Substitutions in an antibody Fv against a Phormidium DUF488 family protein

The starting design was an antibody Fv that sat mainly against a helix of its target, a DUF488 family protein from Phormidium. All structures and all gains, losses and ties described here were computational estimates, not measurements.

Target: MSLRIQTSCYSKVPPSPRAICISRGMPRGKQYKRYWPLAPGPWFKSVDQDEYRRRYFAQLNQLDPVEVLCDLFELTGQLDPILLCYEPPGQFCHRRLFAEWINAQCPSWEIPEMK

Starting design: VH: EVQLQESGPSLVKPSQTLSLTCSVTGDSVTRTLWSWIRKFPGNKLEYMGYIFYGDITKYHPSLKSRISITRDTSKNQYYLQLNSVTTEDTATYYCARGRLKYWGQGTSVTVSS VL: DIVLTQSPATLSVTPGDSVSLSCRASQSVPLGLHWYQQKSHESPRLLIKYMFELMSGIPSRFSGSGSGTDFTLSINSVETEDFGMYFCQQSRGGTATFGGGTKLEIK

Numbering is sequential along each chain; binder residues are marked heavy or light, and the rest belong to the target. Heavy F52 lay against hydrophobic L3, V66, L69 and W109. Nearby, heavy Y50 and heavy K58 engaged acidic D64, and heavy R99 paired with E67 and D71. The light chain reached P37 and Q62. This design was the first template, the best design so far on which each trial was built.

Trial 1 made the substitution heavy L33I, at a leucine resting on C70. Afterward, predicted affinity was lower. The variant could not be placed reliably, so contacts offered no explanation.

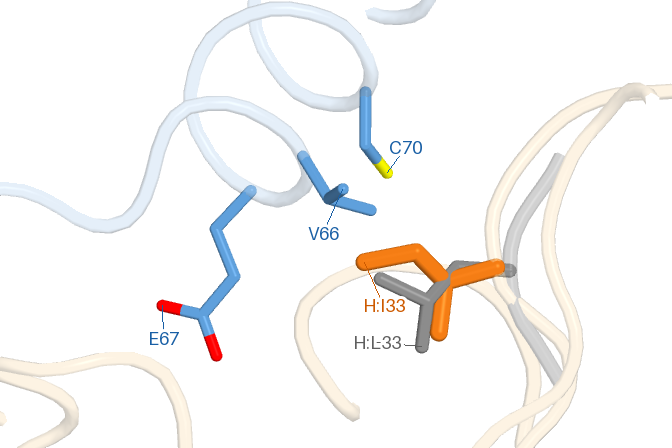
Heavy L33I near V66, E67 and C70, with the old side chain gray, the new one orange and target residues blue. Here and below, any dashes link polar atoms that lie close in one sampled model; a bond that most other predictions lack is treated as absent in the text.

Trial 2 combined heavy Y50N, heavy G98K and light G94K. The tyrosine had hydrogen-bonded to D64 and touched V66, while both glycines only grazed the target. In silico, affinity declined sharply relative to the template. No dependable structure emerged, though losing the tyrosine's contacts was a plausible cost.

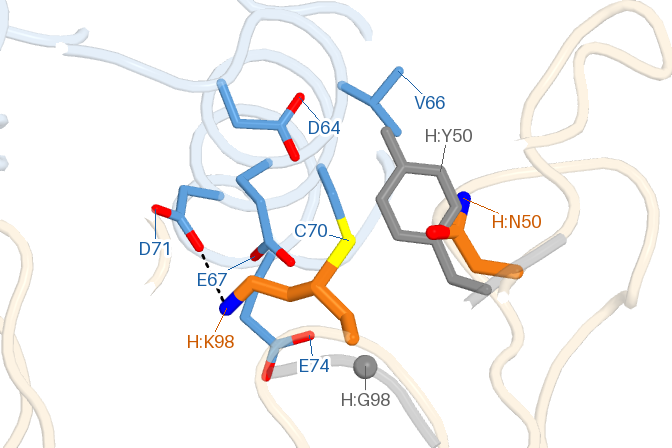
Heavy G98K and heavy Y50N with D64, V66, C70 and E74.

Trial 3 combined heavy R31F, heavy L33I and light S91N. The arginine had brushed M1, the leucine had rested on C70, and the serine had scarcely reached E67. The variant was predicted to perform better and became the template. Heavy F31 met F73 and made a backbone hydrogen bond to Q78, heavy I33 kept C70, and light N91 hydrogen-bonded to E67. Since heavy L33I alone had hurt, the aromatic packing or the longer polar side chain probably supplied the gain.

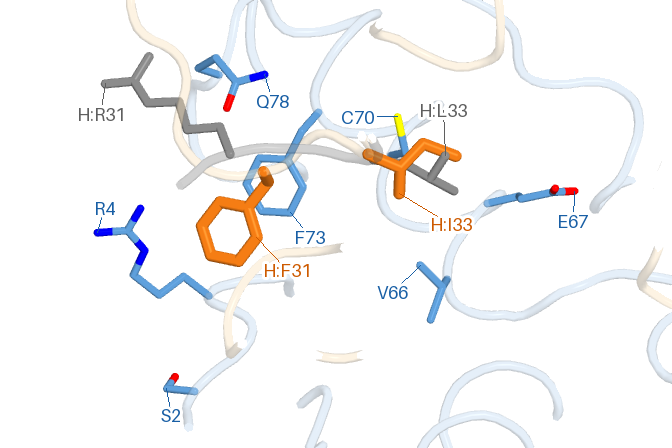
Heavy R31F and heavy L33I near C70, F73 and Q78, with the old binder laid onto the new pose.

Trial 4 introduced heavy Y50S, heavy Y53L and light G94R. Heavy Y50 had held D64 and V66, heavy Y53 had touched M1, and the glycine had skimmed Q62 and D64. The predicted effect on affinity was strongly detrimental. With no reliable pose, the cause remained uncertain.

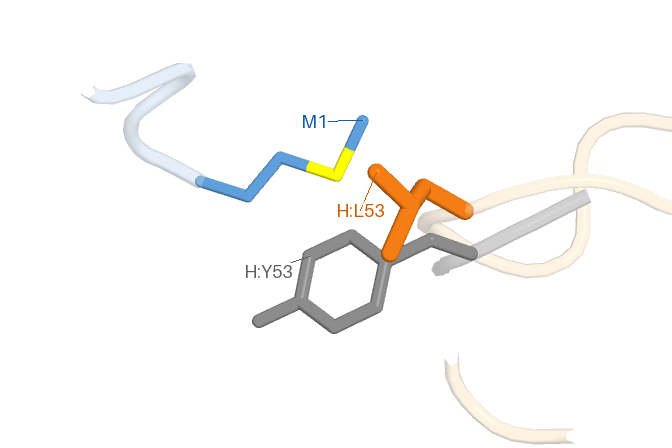
Heavy Y53L near M1, with the variant laid onto the earlier pose.

Trial 5 made heavy R99N, light G32L and light R92V. The heavy arginine had formed salt bridges with E67 and D71, the glycine had lacked a stable contact, and the light arginine had hydrogen-bonded to Q62. Incorporating these boosted predicted affinity, giving a new template. Heavy N99 hydrogen-bonded to D71 and the E67 backbone, light L32 reached L63, and light V92 leaned on Q62. New hydrogen bonds and leucine packing may together have outweighed the lost bridges.

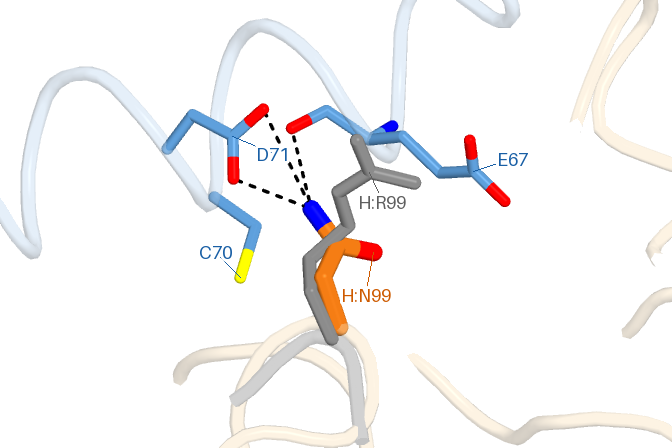
Heavy R99N beside E67, C70 and D71.

Trial 6 tested heavy T30P, at a threonine without a lasting contact. Computed affinity increased, and this variant became the template. The proline and heavy V29 settled against Q78, heavy F31 regained a backbone bond to Q78 lost in trial 5, and heavy T32 bonded to E74. Proline restricts the backbone, so it may have held the loop in a suitable shape.

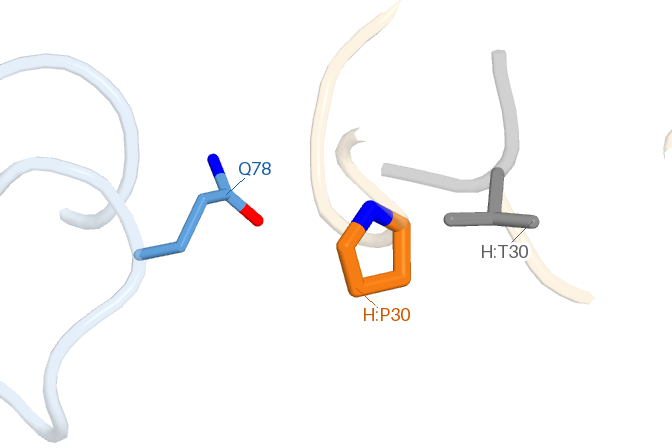
Heavy T30P beside Q78, with the old binder laid onto the new pose.

Trial 7 made heavy Y50V, replacing the tyrosine that spanned D64 and V66. After this substitution, predicted affinity was much lower. Valine kept V66 but had no hydroxyl for D64, and contacts with Q78 loosened. Hydrophobic contact alone was apparently insufficient here.

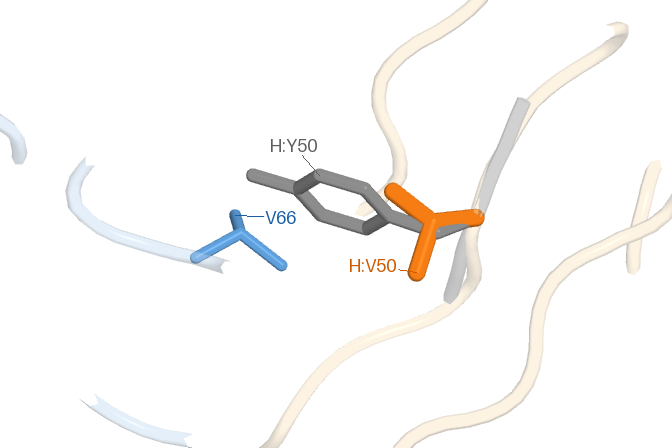
Heavy Y50V beside V66, with the old binder laid onto the new pose.

Trial 8 tested light V92N, at a valine that by now only grazed Q62. In silico, affinity was on par with the template, which was retained. Asparagine made equally little contact, suggesting that this side chain contributed little.

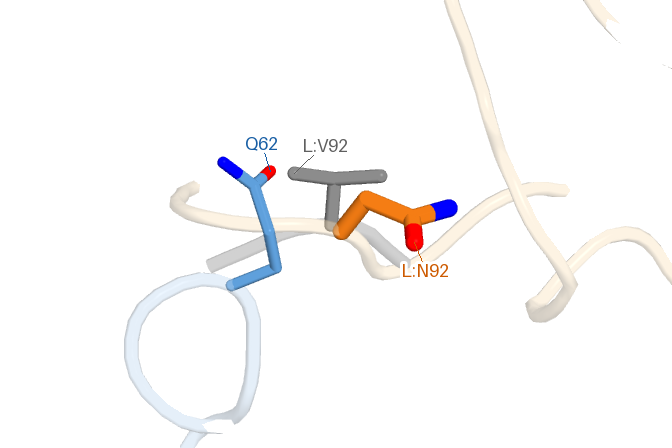
Light V92N beside Q62.

Trial 9 combined heavy P30I, light L31I and light L32N. The proline had touched Q78, light L31 had covered W36 and P37, and light L32 had met L63. The variant was predicted to perform far worse than the template. Heavy I30 lost Q78, light I31 kept only P37, and light N32 hardly reached L63. Packing losses on both chains probably added up.

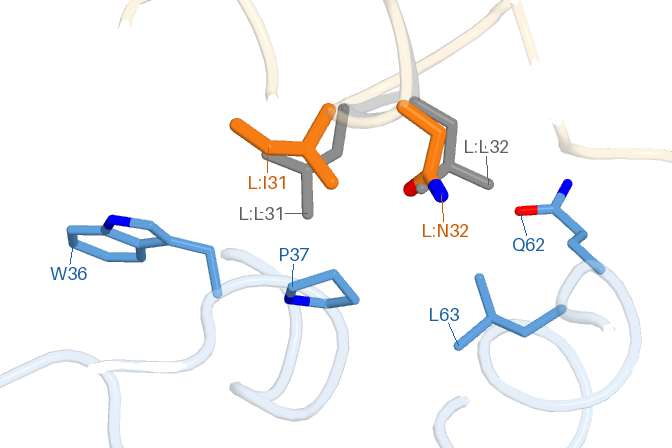
Light L31I and light L32N with W36, P37, Q62 and L63.

Trial 10 made heavy Y50S, heavy G98A and light F52Y. The tyrosine had held D64 and V66, the glycine had skimmed C70 and E74, and the phenylalanine had rested on W36. The expected effect on affinity was detrimental. Alanine gained packing against E74, but the other two new residues lost steady contact, which likely mattered more.

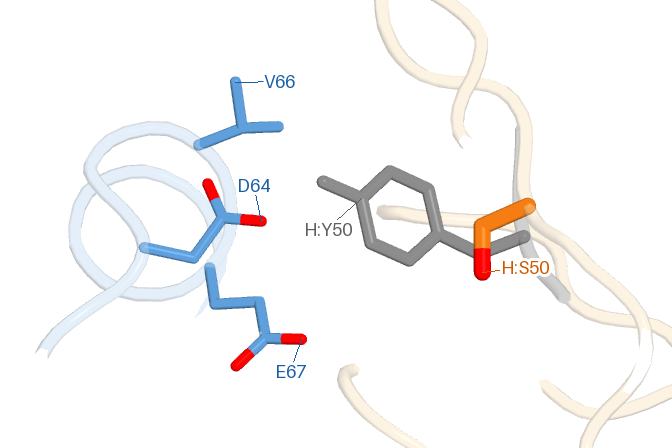
Heavy Y50S with D64, V66 and E67.

Trial 11 tested heavy V29S, at a valine lying against Q78. Incorporating it left predicted affinity about the same, and the template stood. Serine also touched Q78, so that contact apparently did not need a hydrophobic side chain.

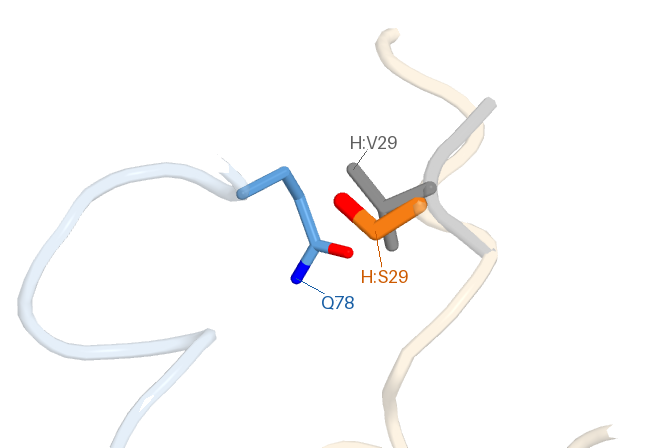
Heavy V29S beside Q78.

Trial 12 combined heavy Y50W, light L31T and light F52S. The tyrosine had engaged D64 and V66, both light residues had touched W36, and the leucine had also met P37. Computed affinity decreased relative to the template. Tryptophan kept V66 and bonded to E67 instead of D64, while both small polar replacements lost contact. Uncovering W36 may have contributed.

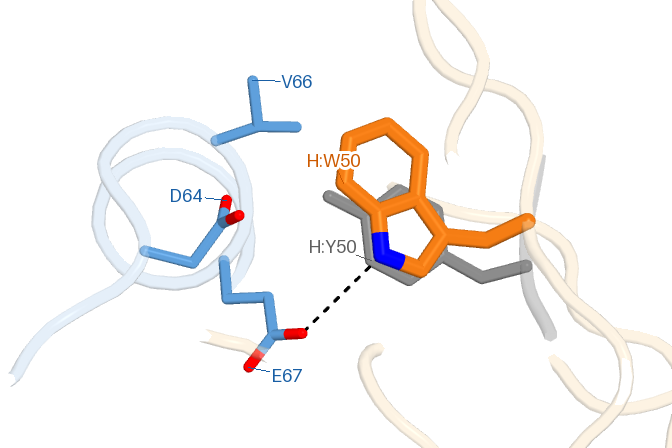
Heavy Y50W with D64, V66 and E67.

Trial 13 introduced heavy P30F, heavy Y53T and heavy N99D. The proline had met Q78, the tyrosine had brushed M1 and S2, and the asparagine had touched E67 and bonded to D71. Afterward, predicted affinity was far lower. Neither phenylalanine nor threonine held the target, and aspartate sat near E74. Repulsion between these acids probably compounded the lost packing.

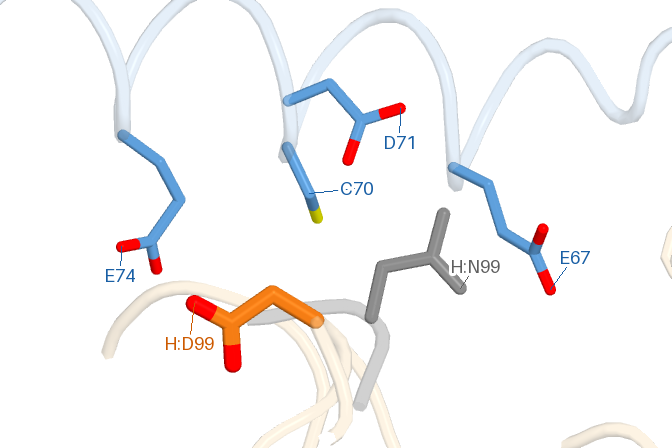
Heavy N99D with E67, C70, D71 and E74.

Trial 14 isolated heavy P30I, replacing the proline against Q78. In silico, affinity declined relative to the template. Isoleucine found no stable partner, and its neighbors lost contacts with Q78 and F73, supporting the idea that proline organized the loop. The steeper fall in trial 9 suggested that its light substitutions had carried a further cost.

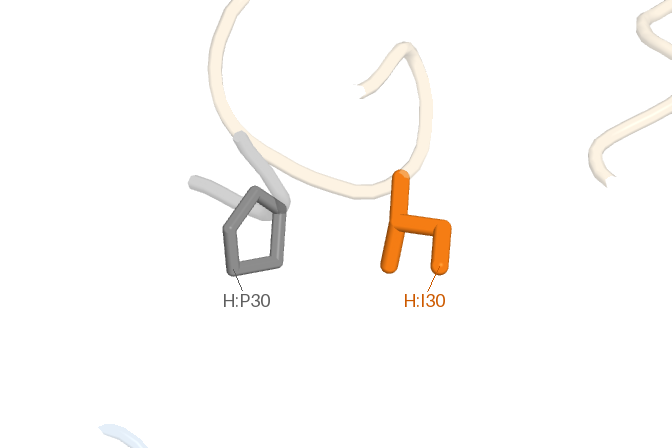
Heavy P30I, with the old binder laid onto the new pose and no target residue close enough to draw.

Trial 15 made heavy G98P, heavy N99V and light L31H. The glycine had grazed C70 and E74, the asparagine had engaged E67 and D71, and the leucine had covered W36 and P37. The variant was predicted to perform far worse. Proline and valine made only glancing contact, and histidine made none that lasted. Losing the D71 hydrogen bond and the leucine's packing likely hurt.

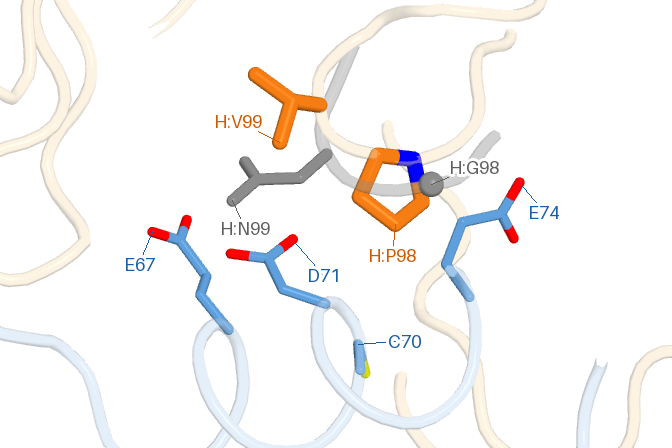
Heavy N99V and heavy G98P with E67, C70, D71 and E74.

Trial 16 combined heavy F31M, heavy N99Y and light Y50I. The phenylalanine had nestled among M1, S2, L3 and F73, the asparagine had bonded to D71, and the tyrosine had lain over W36 and P37. The predicted effect was severely detrimental. No trustworthy pose showed which substitution mattered.

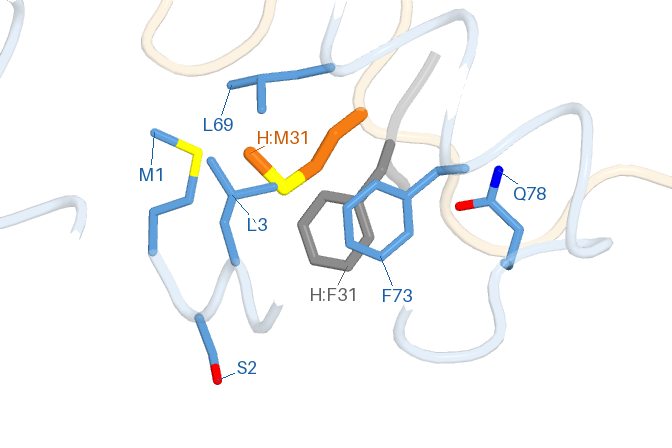
Heavy F31M near M1, L3 and F73, with the variant laid onto the earlier pose.

Trial 17 made heavy F31M, heavy G98L and light V92T. The phenylalanine had spanned the target's first three residues and F73, while the glycine had skimmed C70 and E74, and the valine Q62. Incorporating these greatly reduced predicted affinity. Methionine kept L3 and F73 but lost M1 and S2, and threonine rested on Q62. Leucine pressed against C70 and E74, and heavy T32 lost its bond to E74. Crowding, loss of the aromatic ring, or both may have been responsible.

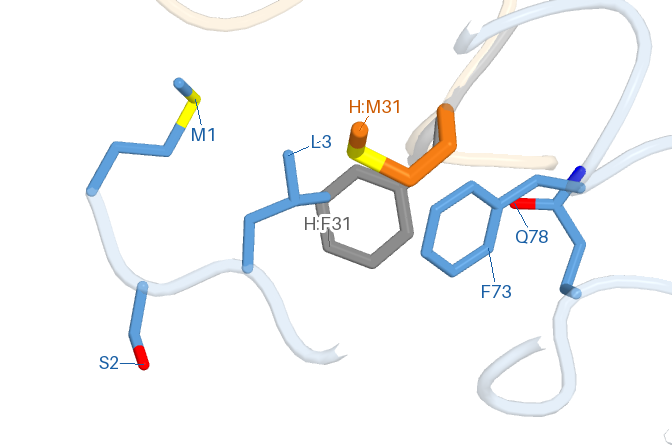
Heavy F31M with M1, S2, L3, F73 and Q78.

The best design was the template from trial 6, with a confidently modelled interface and far better predicted affinity than the start. It carried heavy T30P, R31F, L33I and R99N, together with light G32L, S91N and R92V.

Final design: VH: EVQLQESGPSLVKPSQTLSLTCSVTGDSVPFTIWSWIRKFPGNKLEYMGYIFYGDITKYHPSLKSRISITRDTSKNQYYLQLNSVTTEDTATYYCARGNLKYWGQGTSVTVSS VL: DIVLTQSPATLSVTPGDSVSLSCRASQSVPLLLHWYQQKSHESPRLLIKYMFELMSGIPSRFSGSGSGTDFTLSINSVETEDFGMYFCQQNVGGTATFGGGTKLEIK

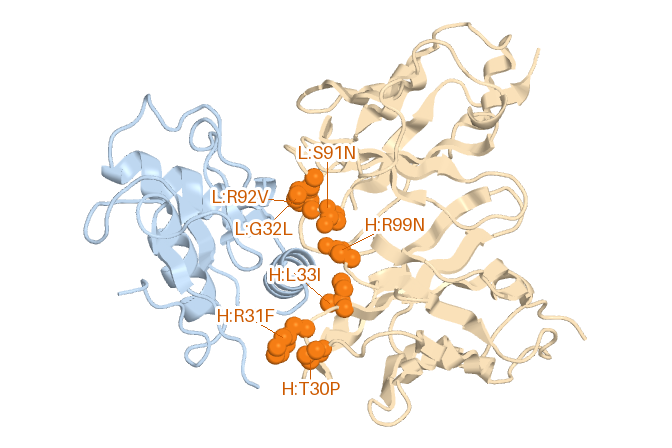
The final complex, with the target pale blue, the binder pale orange and side chains that differ from the start as orange spheres.

Overall, the predictions favored hydrophobic packing on either side of the acidic helix, with polar partners for the acids. Single substitutions gave the clearest support to tyrosine at heavy 50, spanning D64 and V66, and proline at heavy 30, beside Q78. Grouped substitutions pointed less firmly to phenylalanine at heavy 31 for L3 and F73, asparagines at heavy 99 and light 91 for D71 and E67, and leucines at light 31 and 32 with aromatics at light 50 and 52 for W36, P37 and L63. Heavy F52 on the hydrophobic patch, and the salt bridges from heavy K58 to D64 and heavy R97 to E74, also carried the interface but were never varied. Heavy 29 and light 92 each tolerated a polar replacement. The predictions disfavored replacing heavy Y50 or heavy P30 and, in the combinations tried, enlarging heavy G98, putting an acid at heavy 99, or stripping the packing from W36.